The target is an SRPBCC domain-containing protein from Bacteroidota, and the sequence used here may be a single domain of it. The binder is a nanobody of 112 residues, numbered sequentially along its chain.

Target sequence: MKIPDKPVGLTKDAGWQFGLRKTVPYSLEAVWDFLFSAEGLKHWLGALEEELEIKKPFKTNEGVEGMIRLLTPYSHVRMSWKKNGWENISTVQVRVLNNGEKTTISFHHEKLLNEQQREEVQEYWNEKMTALETALAKTFEPK

Starting nanobody: EVQLVESGGGLVQAGGSLRLSCVASGITSLSPSMAWYRQPPGNERDWVATIYNQVLSYADSVKGRFTVSRDNAKNTLYLQMNSLEPEDTATYYCWDNNRRIWGQGTLVTVSS

In silico complex, binder last:
Amino acid sequence: MKIPDKPVGLTKDAGWQFGLRKTVPYSLEAVWDFLFSAEGLKHWLGALEEELEIKKPFKTNEGVEGMIRLLTPYSHVRMSWKKNGWENISTVQVRVLNNGEKTTISFHHEKLLNEQQREEVQEYWNEKMTALETALAKTFEPK
Amino acid sequence: EVQLVESGGGLVQAGGSLRLSCVASGITSLSPSMAWYRQPPGNERDWVATIYNQVLSYADSVKGRFTVSRDNAKNTLYLQMNSLEPEDTATYYCWDNNRRIWGQGTLVTVSS
């Protein structure tokens, strides 16, 4: 049986991939509900012109086009994702995981066309995760 | 105890509109996931629409005609039904997906 020439860890259907995880000191329910609140969506998904609806195309103020394919509350969401100027459609999954009394937020971006797209989304999701952490702290840490 | 009470049903001609309400009592806020179901005469309950926080979903048979919404200040879930068809005739039920409780239902009859 011939071993594929592709880099180790690359799957046939996944293409180039990027993953980012961060653990925050809040409960899974609180984090997940924030992610899908009006404020939370603005931080990671972007501002929308219309209401978000499963299997209905959306476009953000940053020029991202997508569609929610699957939403399992308190677990994960999968969606298509296409940045303005891309020739291909990629896939994003956002997942939350219990980590003791804390919660790990996981972004996984797959079906990227090449390393350049991977580097673009790496910068993008790092920025979004930082914004989320700040927003969560403001929401759950009273002054 | 938590109760869901639907209202707004009635008789309407095809092409007409109705707005259903579901008021929740015994709680301080609606659950994040609320839904509408309907049971046509002699049939099983069919899913109609769900609202989970800021995300909506609809059965294919009602897309573009029905709109689910909520008013958290009033602990009320709504279903706006437009362009009603005789096939929409059913008892409509409110469902709290987090608490797993049903409302009592409100009858909608659409005449030709």

The site on the target includes helix residues Trp32, Asp33, Phe36, Ala38 and Leu41, strand residue Leu71, and loop residues Ser37, Glu51 to Ile54, and Pro73. The starting nanobody meets it through CDR2, from Tyr52 to Tyr58. All structures and outcomes described here come from computation, so they are plausible predictions that no experiment has checked.

The first round makes the mutation Y52F in CDR2, where the tyrosine hydrogen-bonds to the target's Trp32 and Asp33 and lies against Trp32, Phe36, Leu71 and Pro73. This is expected to enhance affinity, and the variant becomes the working design. Phe52 gives up the hydrogen bonds and touches target Trp32, Phe36, Leu71 and Tyr74, while the binder's Pro32 reaches Asp33. A slightly smaller ring may settle more easily among these mostly nonpolar neighbors.

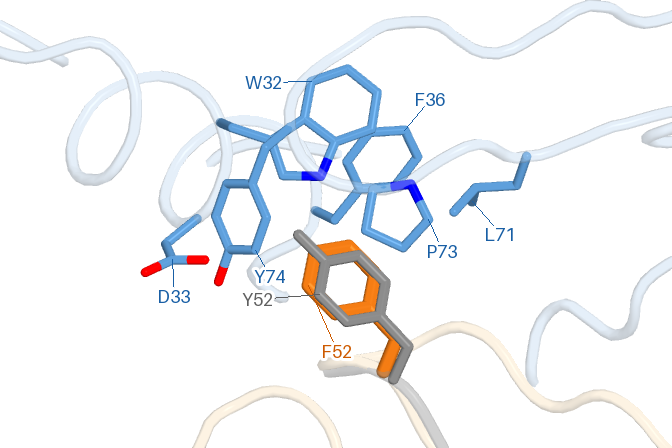
Y52F with target Trp32, Asp33, Phe36, Leu71, Pro73 and Tyr74, showing the old side chain in gray, the new one in orange and target residues in blue. Here and below, any dashes link polar atoms that lie close in one sampled model; some don't hold up in repeat predictions, and the text doesn't count them.

V55A shortens a CDR2 valine surrounded by the target's Phe36, Leu52, Ile54, Ile68 and Leu71. It is expected to reduce affinity sharply and is dropped. The model finds no reliable binding arrangement, probably because alanine leaves this hydrophobic cluster underfilled.

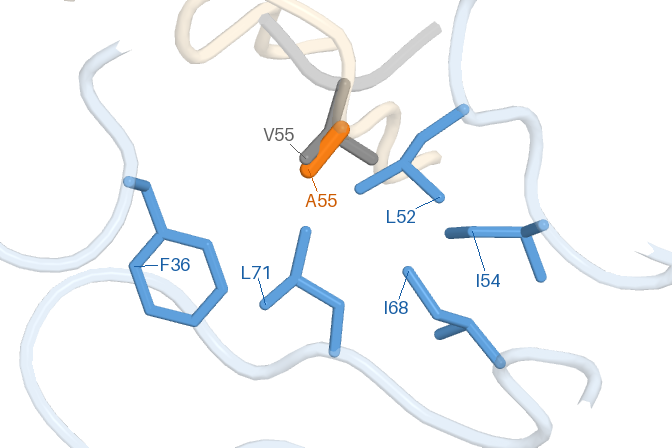
V55A with target Phe36, Leu52, Ile54, Ile68 and Leu71.

Next comes L56D. This CDR2 leucine rests against target Glu51 and Glu53, and its backbone hydrogen-bonds to the backbone of target Leu52 and Ile54. A large loss of affinity is expected, so leucine stays. The variant cannot be placed with confidence, and a negative charge between two glutamates is a likely cause.

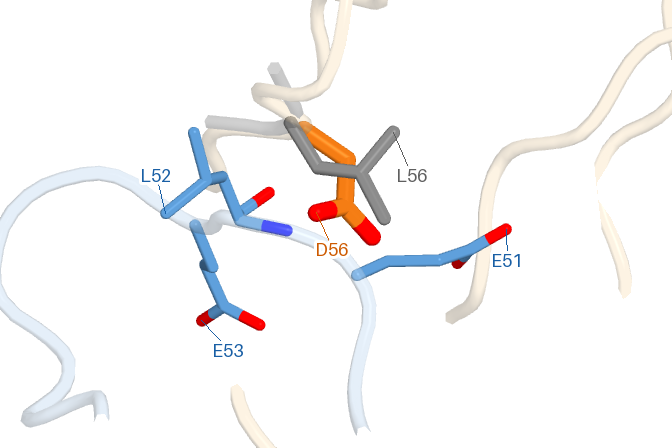
L56D in an overlay with target Glu51, Leu52 and Glu53.

L56P replaces the same leucine, with its glutamate contacts and backbone pairing. This is expected to reduce affinity greatly and is set aside. Again no dependable complex emerges. Proline lacks an amide hydrogen and restricts the backbone, which would disrupt the strand-like pairing with the target.

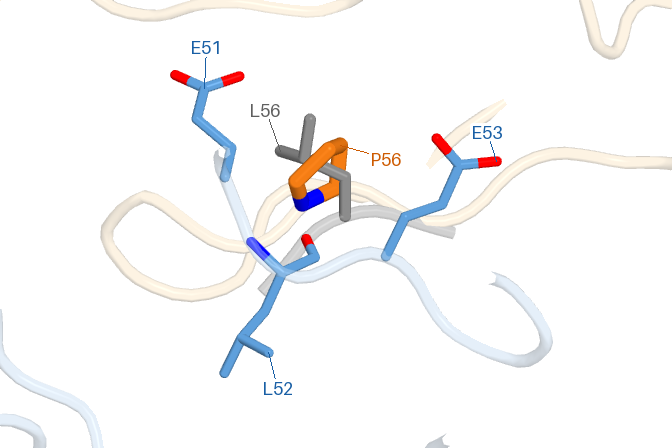
L56P in an overlay with target Glu51, Leu52 and Glu53.

N53L changes a CDR2 asparagine that touches only target Phe36. The mutation is expected to enhance affinity and joins the working design. Leu53 keeps that contact and also reaches Asp33. A nonpolar side chain probably covers the aromatic ring better than an amide that has no hydrogen-bond partner on the target.

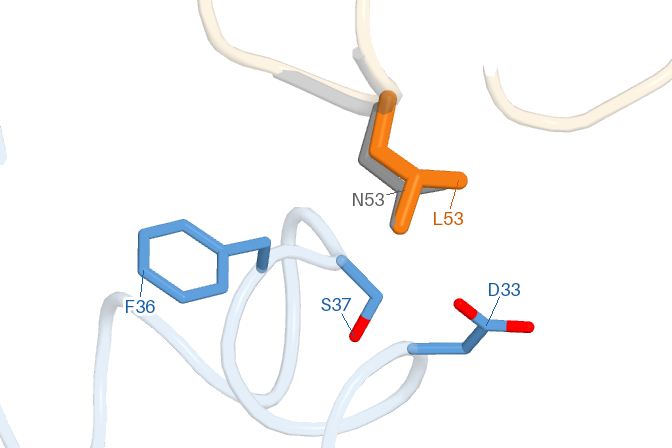
N53L with target Asp33, Phe36 and Ser37.

In CDR1, P32R replaces a proline that only grazes target Asp33 and Tyr74. Expected affinity is about the same, and the proline is retained. Arg32 forms a salt bridge with Asp33, but the binder's Phe52 loses contact with Phe36. The two changes may cancel, or a charge pair at the edge of the site may be worth little.

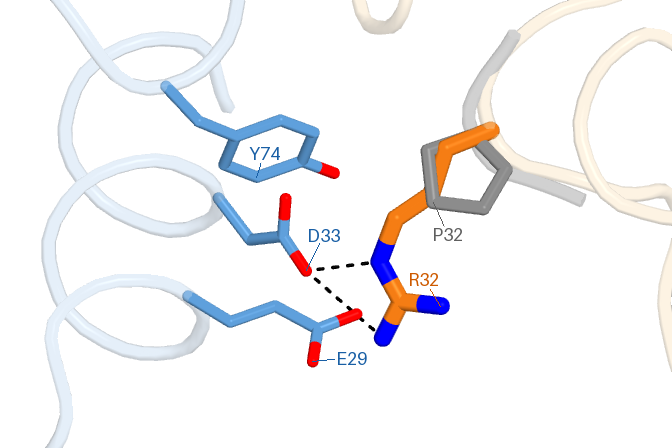
P32R with target Glu29, Asp33 and Tyr74.

S57L enlarges a CDR2 serine lying against target Ile54. It is expected to reduce affinity severely, so the working design is unchanged. The model gives no trustworthy placement for the variant. Leucine would seem a reasonable neighbor for isoleucine, and the contacts do not explain the result.

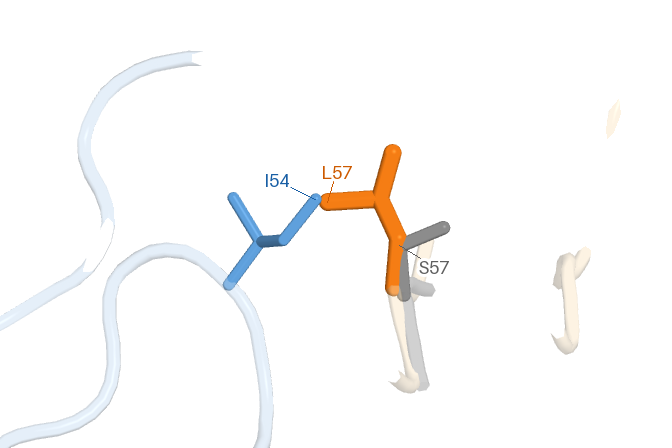
S57L with target Ile54.

Y58K alters the far end of CDR2, where the tyrosine leans on target Glu53. An affinity gain is expected, and the lysine is carried forward. Lys58 keeps the contact and adds a salt bridge to Glu53, while the binder's framework residue Thr67 gains a hydrogen bond to Glu51. Better charge matching with this acidic loop seems to outweigh lost contacts between binder Phe52 and target Phe36, and between binder Ser57 and target Ile54.

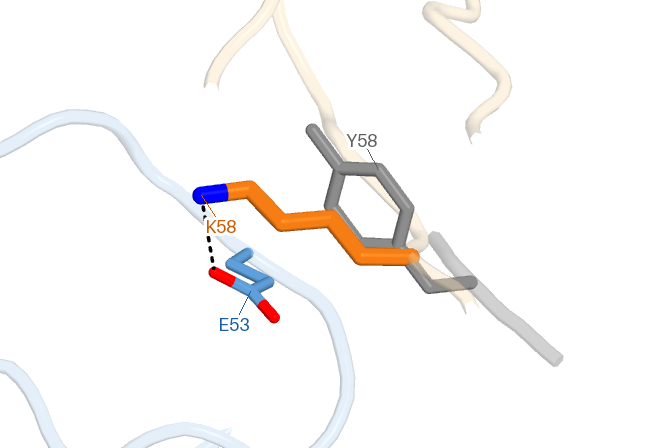
Y58K with target Glu53.

P32I returns to the CDR1 proline, which now just brushes target Tyr74. Affinity is expected to fall steeply, and the mutation is discarded. The nanobody binds in a different orientation, with Ile32 against target Phe36. The new hydrophobic side chain may compete with CDR2 for that ring, though the contacts alone cannot establish this.

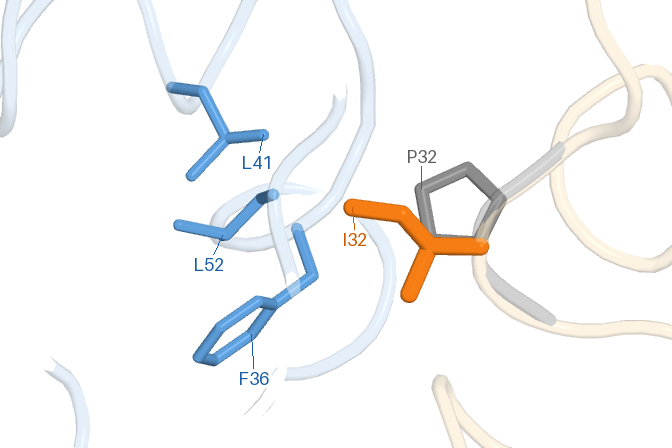
P32I in an overlay with target Phe36, Leu41 and Leu52.

K58R swaps the lysine that touches and salt-bridges target Glu53 for another basic residue. This is expected to reduce affinity, so lysine remains. Arg58 keeps the salt bridge but no longer nestles against Glu53, and it comes close to the target's Lys56. That repulsion, along with lost contact between binder Leu56 and target Glu51, probably accounts for the decline.

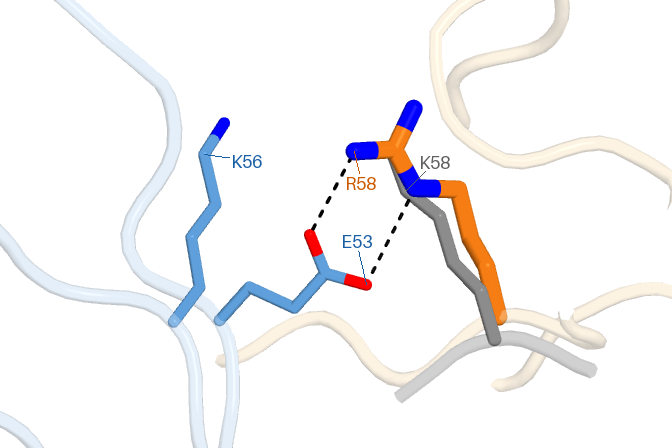
K58R with target Glu53 and Lys56.

F52W enlarges the ring that currently contacts target Trp32, Leu71, Pro73 and Tyr74. Lower affinity is expected, and the working design keeps phenylalanine. Trp52 holds all these contacts and adds Phe36, and binder Val55 reaches target Ile68. The extra contacts evidently do not pay off, perhaps because the bulky indole fits the space awkwardly.

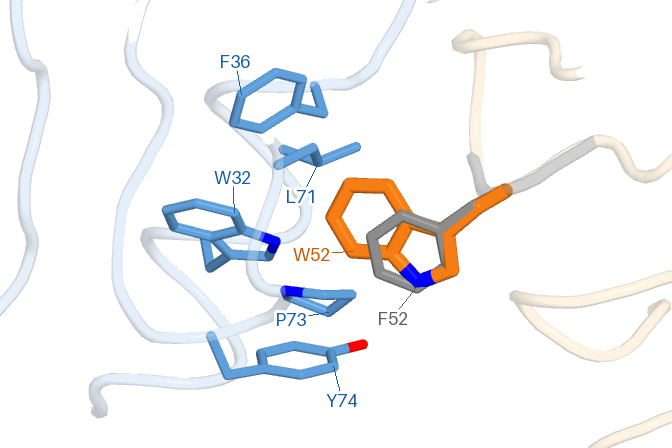
F52W with target Trp32, Phe36, Leu71, Pro73 and Tyr74.

With S57V, the mutation falls on a serine that now makes only marginal contact with target Ile54. It is expected to leave affinity essentially unchanged and is not adopted. Val57 sits more fully against Ile54, but that contact appears to add little.

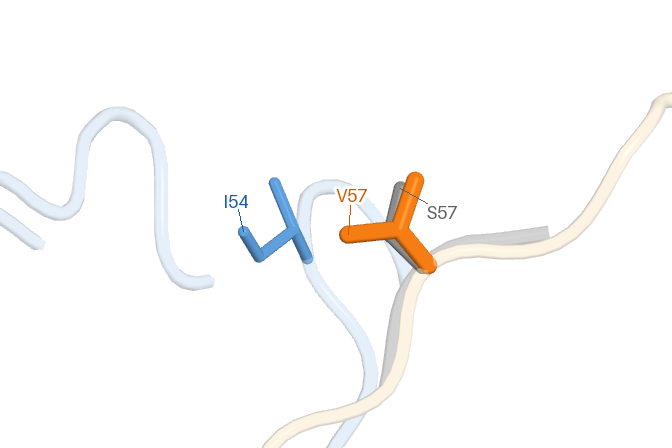
S57V with target Ile54.

Q54M replaces a CDR2 glutamine that lies along target Phe36, Ser37, Ala38 and Leu41 and shares a backbone hydrogen bond with Phe36. No appreciable change in affinity is expected, so glutamine stays. Met54 reproduces all of these interactions, suggesting that the backbone bond and the side chain's length matter more than its polar tip.

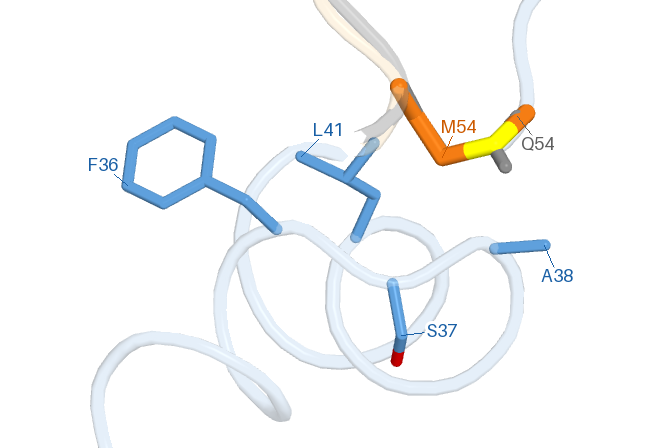
Q54M with target Phe36, Ser37, Ala38 and Leu41.

V55N puts an amide in place of the valine held among target Phe36, Leu52, Ile54 and Leu71. It is expected to reduce affinity drastically and is rejected. The binding arrangement changes, with Asn55 now beside target Ala38 and Leu41 and bonded backbone to backbone with Phe36. Together with the alanine result, this suggests that the cluster needs both adequate bulk and a nonpolar surface.

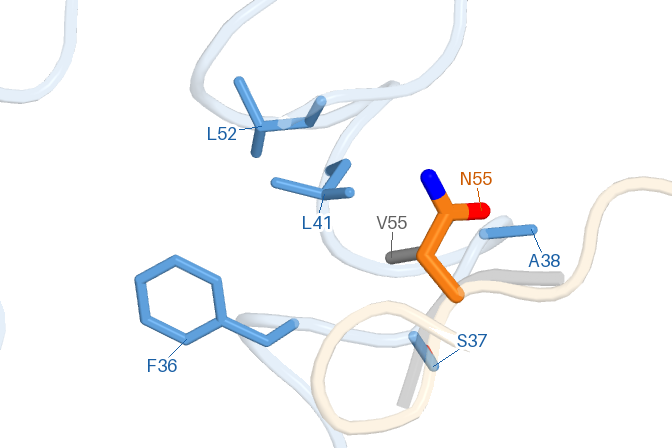
V55N in an overlay with target Phe36, Ser37, Ala38, Leu41 and Leu52.

L56H revisits the leucine that lies against target Glu51 and Glu53 and pairs with the backbone of Leu52 and Ile54. The expected effect is reduced affinity, and leucine is kept. His56 preserves these interactions, but binder Thr67 loses its hydrogen bond to Glu51. The intact backbone pairing may explain why the loss is milder than with aspartate or proline.

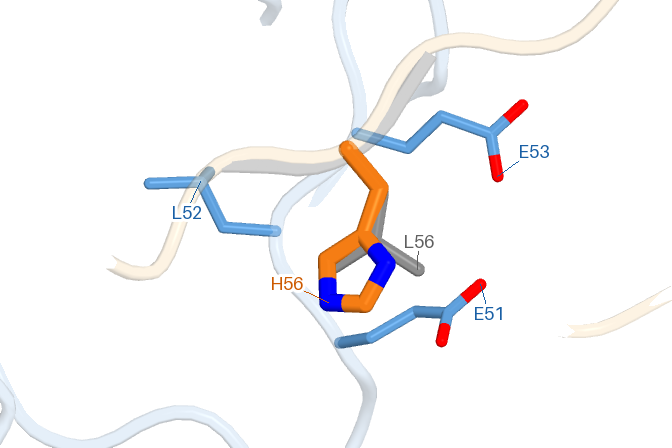
L56H with target Glu51, Leu52 and Glu53.

F52H exchanges the phenylalanine against target Trp32, Leu71, Pro73 and Tyr74 for a smaller, polar ring. It is expected to enhance affinity and enters the working design. His52 hydrogen-bonds to Trp32 and stays against Pro73 and Tyr74, giving up Leu71, while binder Leu53 gains contact with Trp32. Histidine seems to offer a hydrogen bond, as tyrosine does, without the bulk of tyrosine or tryptophan.

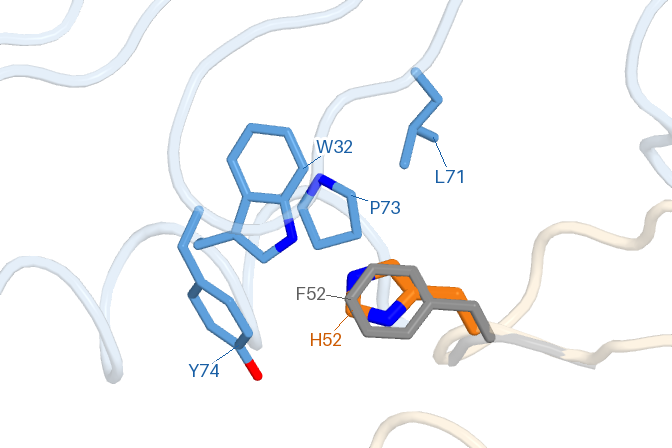
F52H with target Trp32, Leu71, Pro73 and Tyr74.

S57F places an aromatic ring where the serine skims target Ile54. Affinity is expected to hold roughly steady, and serine is retained. Phe57 touches target Ile54 and Leu71, but binder Val55 loses its contact with Ile54, so one contact may simply replace another. Since phenylalanine is tolerated, size alone cannot explain the leucine result.

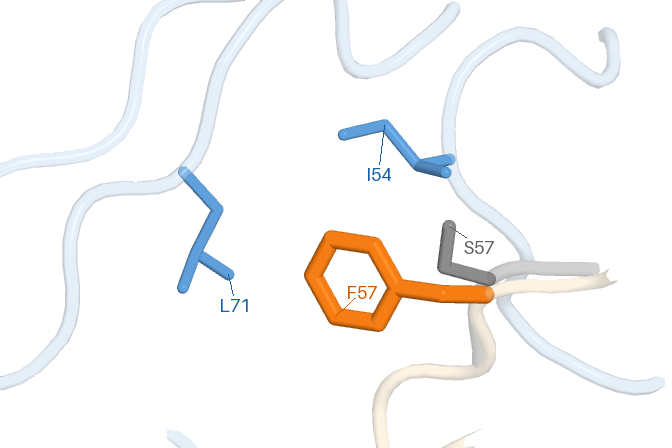
S57F with target Ile54 and Leu71.

The best design overall carries Y52H, N53L and Y58K, and it is expected to have much higher affinity than the starting nanobody. Its interface is modelled with confidence, with Lys58 forming salt bridges to both Glu51 and Glu53 of the target.

Final nanobody: EVQLVESGGGLVQAGGSLRLSCVASGITSLSPSMAWYRQPPGNERDWVATIHLQVLSKADSVKGRFTVSRDNAKNTLYLQMNSLEPEDTATYYCWDNNRRIWGQGTLVTVSS

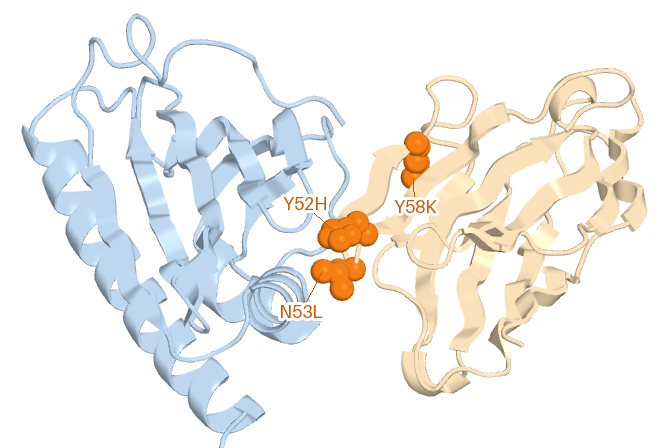
The whole final complex, with the target in pale blue, the binder in pale orange and the side chains that differ from the start as orange spheres.

For this target, the predictions favor an interface carried by CDR2. At its center, binder Val55 fills the hydrophobic cluster of target Phe36, Leu52, Ile54 and Leu71. On either side, binder positions 54 and 56 make backbone hydrogen bonds to the target. Position 54 accepts glutamine or methionine, while position 56 does best with leucine. At one end, the predictions favor a compact, hydrogen-bonding ring at binder position 52 beside target Trp32, and a nonpolar side chain at position 53 over Phe36. At the other, they favor lysine at position 58, facing the target's acidic Glu51 and Glu53 with support from framework Thr67.

The predictions argue against a small or polar residue at binder position 55, and against aspartate, proline and, less strongly, histidine at 56. They also disfavor tryptophan at 52, and arginine in place of lysine at 58, where it approaches the target's Lys56. Binder positions 32 and 57 yield no predicted gain from the added contacts tried, and isoleucine at 32 or leucine at 57 is expected to be very costly, so the original proline and serine are the safer choices.